Sequence changes in a minibinder against a 4'-phosphopantetheinyl transferase domain-containing protein

The target is a 4'-phosphopantetheinyl transferase domain-containing protein from Eubacteriales.

Target sequence: MKSKTKIYYMSFKSLNKSNLKQLKQNEKKYMRILYEYAFKDYSRDSMENDLQDMPTGRTEHISKSHSYGYVVIGISPQPIGCDIEKVRTDWTREDLKKRISFYLGSDSQLEVLNSLNPQRSAIIAWTRKESYFKVHQTRCVSKEFEIASLNETVCGKHMKFVSIQVDKDMILTCYIDIKSDVEWIQLRV

Starting binder sequence: MLTFDERVEQQLQIIIRLYAEGKASEDPAYEAGRKKLPHVPEADLNRVFMRALKKFLNEGLYQ

Folding the sequences together gives this model.
């Protein structure tokens, strides 16, 4: 059976009156708006496929994320994790070293620090660990994951990471079935 | 009154701060958390540690 993963996201970064409380209220509001759209769009697309042969009322898998004025919902017929985070250009090299030591092993730390854009690489690695954790809920912060943090290598033989950059400063990652195709859908406010 | 998750997170934030300040043992921060909170199930500890660490990583983002 061929199935498609859809990742819906939107920005509400017009925050001329935002403080932290108002930002959190807007996150809740726009997450609800995005969820209603995503569910209807995904359901419509599934009904238009005459080849849909799920005889049970099998429920789709959903993953949610939000960061810095973005909300994200991923929907898939298989387990899915997604995560969106801001590239921290305000981090000095020392800030970067300190923070990645909490979630990367020695080899992965060196890969990040030696990459062309260490700040971006650190966030890619973090979004991979977060999206992985949302599926497996295991010791994702332990050293056992250090080799896979920056590579295209699939963790386990059935799933893969796919990442895109949104609006030059955001990384959006999903962790999905290796055979699934991904469609990225941005909603405008 | 703090919830279970909030009590665990508070302790893990203390550990993360000690590590960030260079005032901690050579054990990884997660393992220090396991030793301090031996009665917390592994799945809960892992989940709350990820949450605490995410908050630490996002400090200063909205300032």
């Amino acid at each position: 059976m061929k199935s498609k993963t859809k990742i819906y996201y939107m920005s509400f970064k017009s925050l001329n009156k935002s403080n932290l409380k108002q930002l959190k209220q807007n996150e809740k509001k726009y997450m609800r708006i995005l969820y209603e759209y995503a569910f209807k769009d995904y359901s419509r697309d599934s009904m238009e496929n005459d080849l849909q042969d799920m005889p049970t009322g099998r429920t789709e898998h959903i993953s949610k994320s939000h960061s810095y004025g973005y909300v994200v919902i991923g929907i898939s017929p298989q387990p899915i994790g997604c995560d969106i985070e801001k590239v921290r250009t305000d981090w000095t090299r020392e800030d970067l070293k300190k923070r990645i030591s909490f979630y990367l092993g020695s080899d992965s730390q060196l890969e990040v620090l030696n990459s062309l854009n260490p700040q971006r690489s650190a966030i890619i690695a973090w979004t991979r660990k977060e999206s992985y954790f949302k599926v497996h809920q295991t010791r994702c912060v332990s050293k056992e994951f250090e080799i896979a943090s920056l590579n295209e290598t699939v963790c386990g033989k059935h799933m893969k990471f796919v990442s895109i950059q949104v609006d030059k400063d955001m990384i959006l990652t999903c962790y999905i079935d290796i055979k699934s195709d991904v469609e990225w859908i941005q909603l405008r406010v | 009154m703090l919830t279970f998750d909030e009590r665990v997170e508070q302790q893990l934030q203390i550990i993360i701060r000690l590590y960030a300040e260079g005032k901690a043992s050579e054990d990884p921060a997660y393992e220090a958390g396991r030793k301090k909170l031996p009665h917390v199930p592994e799945a809960d500890l892992n989940r709350v540690f990820m949450r605490a660490l995410k908050k630490f990583l996002n400090e200063g983002l909205y300032q």

All structures and outcomes are computed rather than measured, with shifts in binding reflecting how a structure predictor rates each variant's interface.

Trial 1. The change p.Asn46Asp, in helix 3 of the starting binder, is predicted to boost binding greatly. Asn46 lies against target Phe133, Thr138 and Arg139 and hydrogen-bonds to the Thr138 backbone. Aspartate concentrates on Arg139, bonding to that residue's backbone instead, and binder Leu57 gains contact with target Trp91. A negative side chain plausibly suits the neighboring arginine, although no salt bridge appears. This variant becomes the current lead.

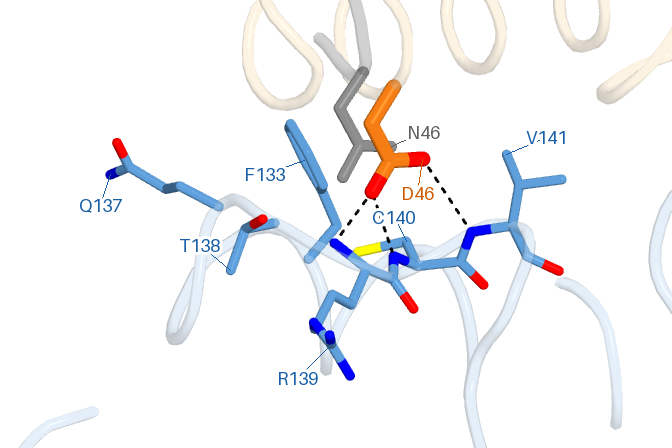
The p.Asn46Asp site, with the old side chain in gray, the new one in orange, and target residues including Phe133, Thr138 and Arg139 in blue. The close-ups each come from a single predicted structure, whose polar contacts are dashed; the text follows the consensus of the predictions, so the two can differ.

Trial 2. With p.Met50Gln in helix 3, computed binding goes down sharply. Methionine nestles among target Trp126, Lys129, Glu130, Phe133, Cys140 and Val141, whereas glutamine retains only Trp126 and Phe133. Binder Lys54 also loses its salt bridge to target Glu130, and binder Tyr62 its hydrogen bond to target Glu27. A polar amide seems a poor substitute for a hydrophobic chain beside these aromatic rings, and Met50 stays.

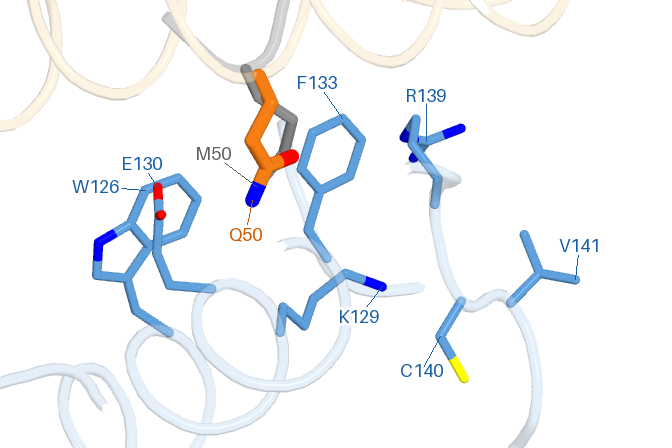
Binder p.Met50Gln, shown with target Trp126, Glu130, Phe133 and Val141.

Trial 3. The helix 3 change p.Asn58Gly is predicted to diminish binding severely. Asn58 only grazes target Glu85 and Arg88, yet the glycine variant cannot be placed reliably on the target. Such light contacts do not explain the loss; glycine's flexibility may instead loosen the end of the helix. The change is dropped.

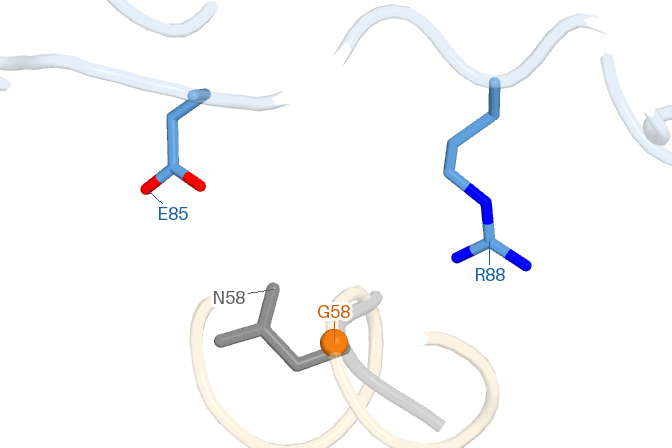
Binder p.Asn58Gly, shown with target Glu85 and Arg88.

Trial 4. Computed binding falls steeply with p.Leu61Lys, in the binder's C-terminal loop. Leucine rests against target Tyr68, Lys86 and Arg88, while the lysine variant has no dependable bound arrangement. A likely cause is that a positive charge replaces a hydrophobic contact next to target residues that are themselves positive. The current lead keeps Leu61.

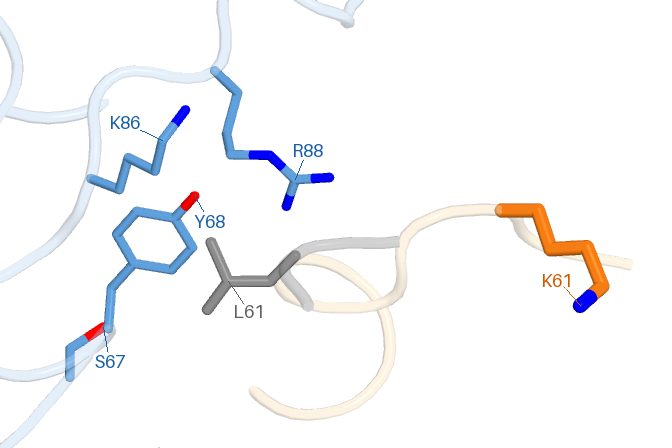
The p.Leu61Lys variant laid onto the earlier design's pose, with target Tyr68, Lys86 and Arg88.

Trial 5. At the binder's C terminus, p.Gln63Asn is predicted to boost binding. Both amides merely brush target Leu20, so the local contacts offer no explanation. Farther away, binder Asp46 gains a salt bridge to target Arg139, and binder Met50 also comes against that arginine. These shifts may contribute, though their link to the shorter terminal side chain is unclear. The change joins Asp46 in the current lead.

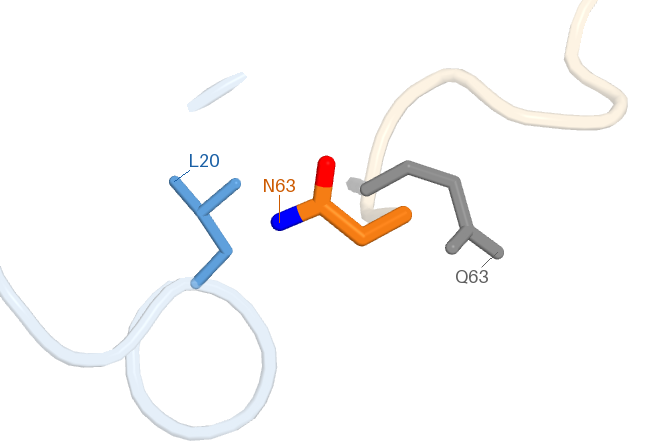
Binder p.Gln63Asn, shown with target Leu20.

Trial 6. When p.Tyr30Ile in helix 2 is paired with p.Asn58Ala in helix 3, computed binding goes down markedly. Tyr30 leans on target Arg139, but isoleucine only skims target Val141. Ala58 keeps a faint contact with target Arg88 and gives up the one with Glu85, while binder Met50 loses target Lys129. Weaker packing around Arg139 may matter, but the effects of the two changes cannot be separated. Neither is kept.

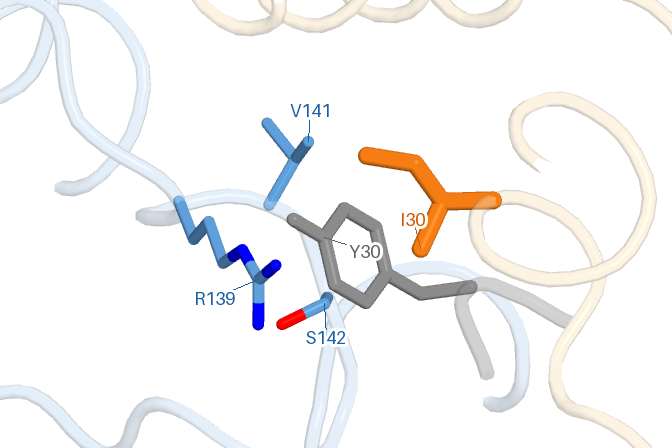
Binder p.Tyr30Ile, shown with target Arg139, Val141 and Ser142.

Trial 7. The change p.Met50Gln, now made in the current lead carrying Asn63, is again predicted to diminish binding greatly. Glutamine hydrogen-bonds to target Glu130 and stays against Phe133, but lacks methionine's contacts with Trp126, Lys129 and Arg139. Binder Tyr30 trades target Arg139 for Val141, which binder Phe49 also meets, and binder Asp46 loses its salt bridge. The new hydrogen bond apparently cannot repay the lost hydrophobic packing, and the change is discarded.

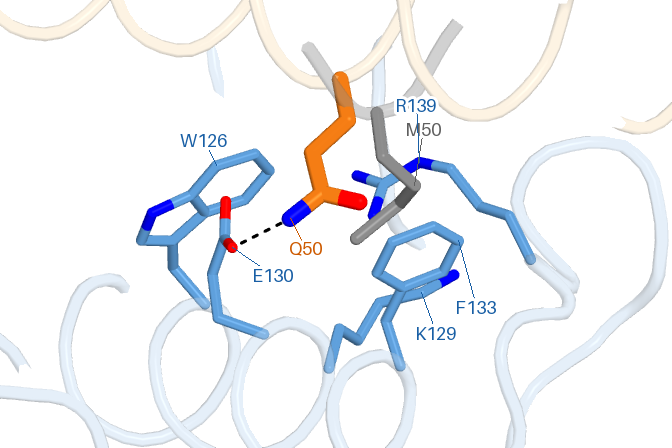
Binder p.Met50Gln, shown with target Trp126, Lys129, Glu130, Phe133 and Arg139.

Trial 8. In helix 1, p.Ile15Val lowers computed binding. Neither residue holds a consistent contact with the target, though binder Met50 parts from target Lys129 and Arg139 in the variant. The effect is presumably indirect, perhaps arising because the smaller side chain alters how the binder's helices settle together. Ile15 is retained.

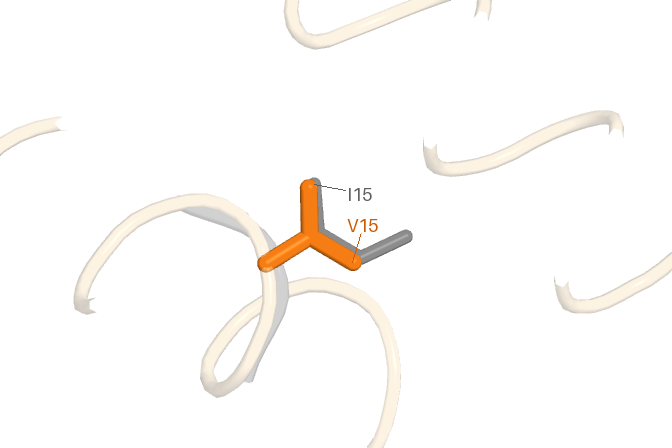
Binder p.Ile15Val, with no target residue near enough to be drawn.

Trial 9. A large drop in computed binding follows p.Leu57Ile in helix 3. Both isomers contact target Trp91, Arg99, Tyr103 and Trp126 and make a backbone hydrogen bond to Arg88. The visible losses lie elsewhere: binder Met50 leaves target Arg139, and binder Lys54 no longer pairs with target Glu130. Isoleucine branches closer to the backbone and may shift the helix in this aromatic pocket, but the contacts at position 57 do not account for the result. Leu57 stays.

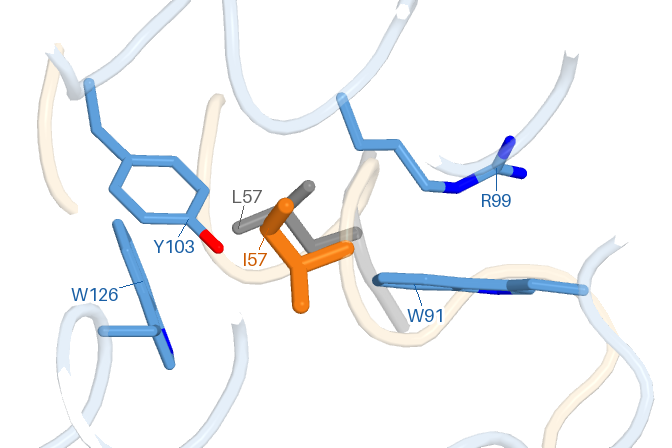
Binder p.Leu57Ile, shown with target Trp91, Arg99, Tyr103 and Trp126.

Trial 10. Together, p.Ile16Arg in helix 1 and p.Asp46Ser in helix 3 are predicted to boost binding. Ile16 touches target Phe102, whereas arginine has no lasting target partner. Binder Ile15 and Leu18 now meet Phe102, and binder Tyr19 gains a hydrogen bond to target Asp95, although the backbone bond from binder Ala20 to target Lys98 disappears. Ser46 sits against target Phe133, giving up aspartate's interactions with Arg139. Helix 1 may have found a better seat around Phe102, but neither change can be credited alone. Both enter the current lead.

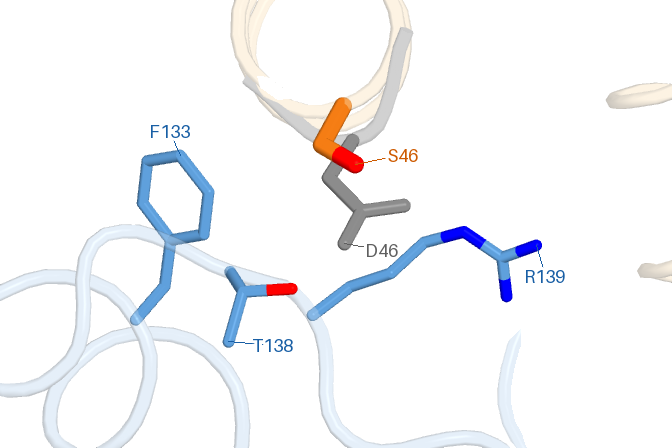
Binder p.Asp46Ser, shown with target Phe133, Thr138 and Arg139.

Trial 11. Computed binding goes down strongly with p.Leu53Asn in helix 3. Leucine spans target Phe102, Tyr103 and Trp126, while asparagine reaches only Trp126. Binder Tyr19 and Leu57 lose interactions with target Arg99, and binder Ala24 leaves target Lys98. New backbone hydrogen bonds, from binder Ala24 to target Ser101 and from binder Phe56 to target Arg99, do not appear to compensate. This aromatic cluster probably needs a nonpolar partner, and Leu53 is kept.

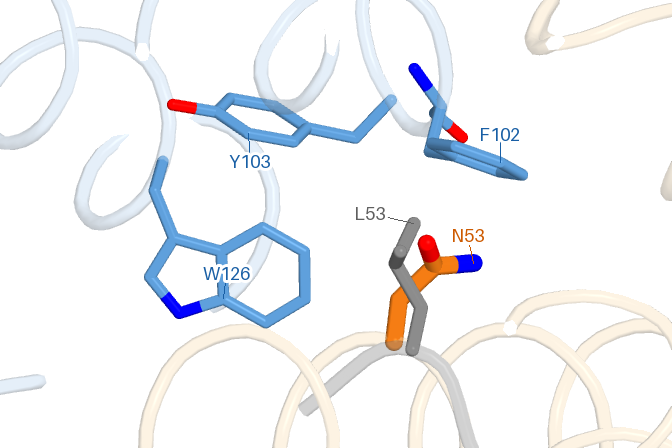
Binder p.Leu53Asn, shown with target Phe102, Tyr103 and Trp126.

Trial 12. Combining p.Glu26Gln in helix 2 with p.Lys54Glu in helix 3 is predicted to diminish binding. Gln26 preserves the backbone hydrogen bond with target Ser101 and the contacts with Phe102 and Tyr103, but salt bridges to Lys129 and Arg139 give way to a hydrogen bond to Arg139. Binder Lys54 pairs with target Asp83, Glu85 and Glu130; glutamate instead puts negative charge near Glu85 and Glu130. Both changes plausibly weaken charge complementarity, in unknown proportions, and neither is carried forward.

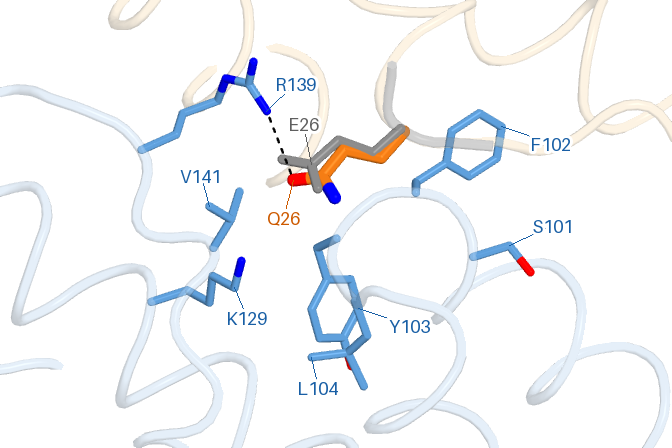
Binder p.Glu26Gln, shown with target Ser101, Phe102, Tyr103, Lys129 and Arg139.

Trial 13. With the loop changes p.Ala24Gln and p.Tyr62Phe, computed binding goes down. Gln24 keeps alanine's contacts with target Lys98 and Phe102 and adds Ser101. Binder Phe62 remains against target Leu23 and Tyr68, but loses Leu20 and Lys24, along with tyrosine's hydrogen bonds to Glu27 and the Tyr68 backbone. The missing hydroxyl is a plausible cause, though it is not tested alone. The current lead is unchanged.

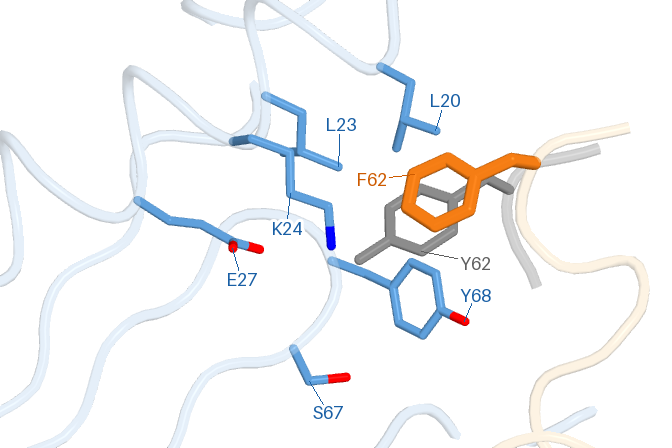
Binder p.Tyr62Phe, shown with target Leu20, Leu23, Lys24, Glu27 and Tyr68.

Trial 14. The helix 3 change p.Met50Leu leaves computed binding about the same. Leucine maintains methionine's contacts with target Trp126, Lys129, Phe133 and Arg139, missing only Glu130, and binder Asp27 gains a salt bridge to target Arg139. Set beside the glutamine trials, this suggests that hydrophobic bulk matters more here than methionine's exact shape. The current lead retains Met50.

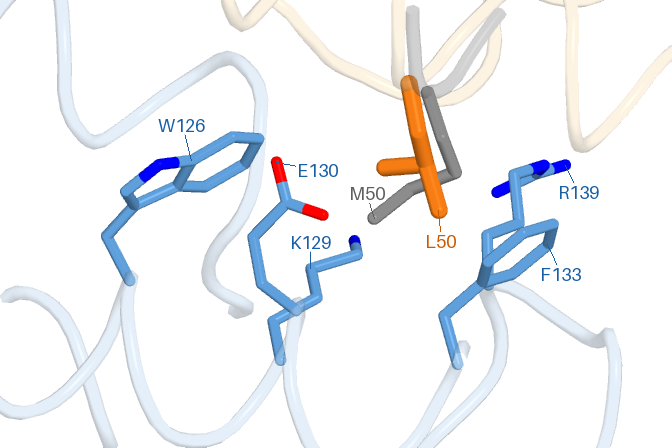
Binder p.Met50Leu, shown with target Trp126, Lys129, Phe133 and Arg139.

Trial 15. Predicted binding holds roughly steady with p.Asn58Gln in helix 3. Asparagine lies at the fringe of target Glu85 and Arg88, while the longer glutamine reaches Glu85 and hydrogen-bonds to it. Binder Lys54 loses its salt bridge to that same residue, so gain and loss may cancel. Unlike glycine, glutamine is also well suited to a helix. The change is not adopted.

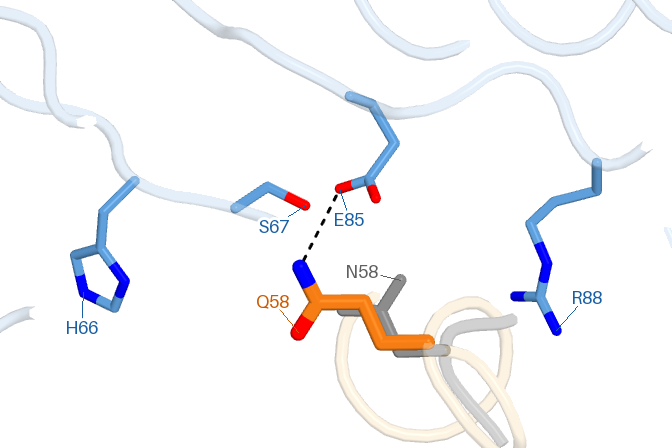
Binder p.Asn58Gln, shown with target His66, Ser67, Glu85 and Arg88.

Trial 16. Reversing a charge in helix 2 with p.Asp27Arg makes little difference to computed binding. Aspartate makes only glancing contact with target Arg139, and arginine finds no persistent partner. The position seems peripheral enough to accept either charge. Asp27 remains in the current lead.

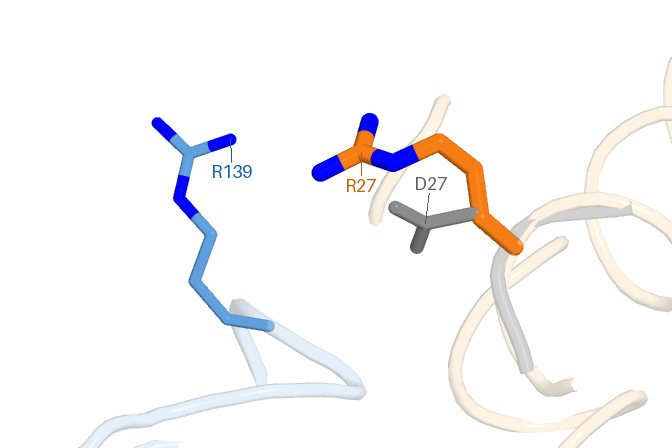
Binder p.Asp27Arg, shown with target Arg139.

Trial 17. Also in helix 2, p.Ala29Phe is predicted to diminish binding substantially. Alanine fits against target Phe102, whereas the much larger phenylalanine hardly engages it, and binder Ala24 loses contact with target Lys98. There is probably too little room for a ring without disturbing the binder's fit around Phe102. Ala29 stays.

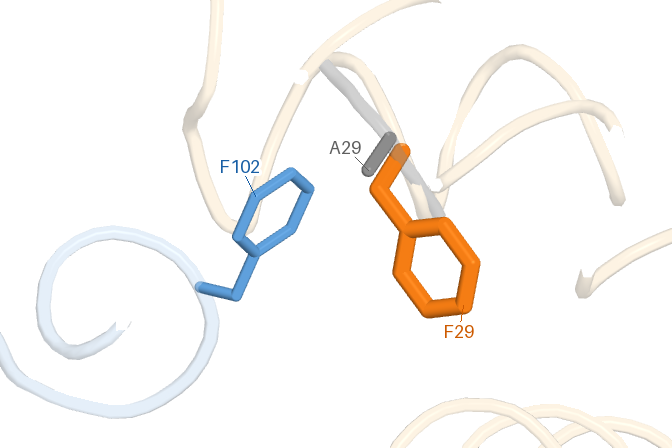
Binder p.Ala29Phe, shown with target Phe102.

Trial 18. Computed binding goes down when p.Glu26Tyr in helix 2 accompanies p.Gly60Asp in the C-terminal loop. Tyr26 keeps the backbone bond with target Ser101 and the contact with Phe102, but exchanges Tyr103 for Val141 and forfeits the salt bridges to Lys129 and Arg139. Binder Gly60 lightly touches target Arg88 and Asp90, and aspartate only Arg88. Binder Met50 also loses target Arg139. Removing the charge at position 26 may be costly, as in trial 12, but a second change again clouds the inference. Neither is kept.

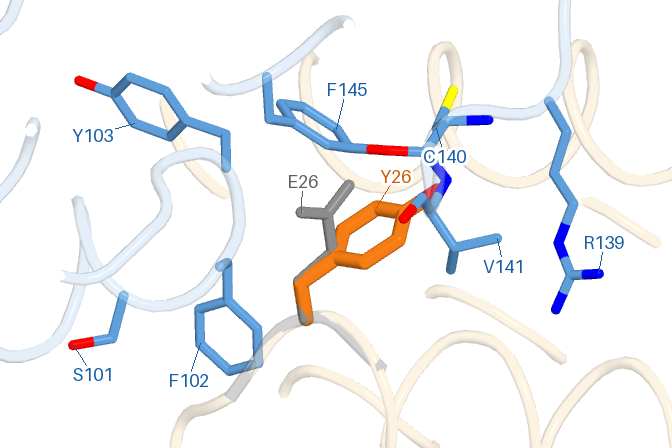
Binder p.Glu26Tyr, shown with target Ser101, Phe102, Tyr103, Arg139 and Val141.

The best design overall is that of trial 10, whose predicted binding is far stronger than that of the starting binder and whose interface is modelled with confidence. Relative to the start, it carries p.Ile16Arg, p.Asn46Ser (by way of aspartate) and p.Gln63Asn.

Final binder sequence: MLTFDERVEQQLQIIRRLYAEGKASEDPAYEAGRKKLPHVPEADLSRVFMRALKKFLNEGLYN

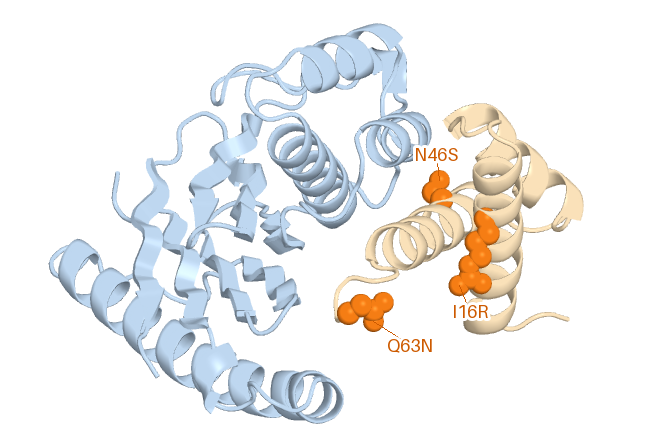
The whole final complex, with the target in pale blue, the binder in pale orange and the side chains that differ from the start as orange spheres.

Against this target, the predictions favor a hydrophobic face on binder helix 3, laid across target Trp91, Phe102, Tyr103, Trp126 and Phe133. That face does best with methionine or leucine at position 50 and leucine at 53 and 57. Target Phe102 is further enclosed by binder Ile15, Leu18, Tyr19, Ala24, Ala29 and Phe56, with a small side chain preferred at 29. In the binder's C-terminal loop, leucine is favored at 61. At binder position 46, aspartate is preferred to asparagine, and serine serves well alongside Arg16.

Evidence from paired changes points, less firmly, to polar partners around this core: binder Glu26 for target Lys129 and Arg139, binder Lys54 for target Asp83, Glu85 and Glu130, and binder Tyr62 for target Glu27 and Tyr68. The binder tolerates either charge at 27 and either amide at 58. The predictions disfavor polar amides at 50 and 53, isoleucine at 57, valine at 15, a bulky ring at 29, glycine at 58 and lysine at 61.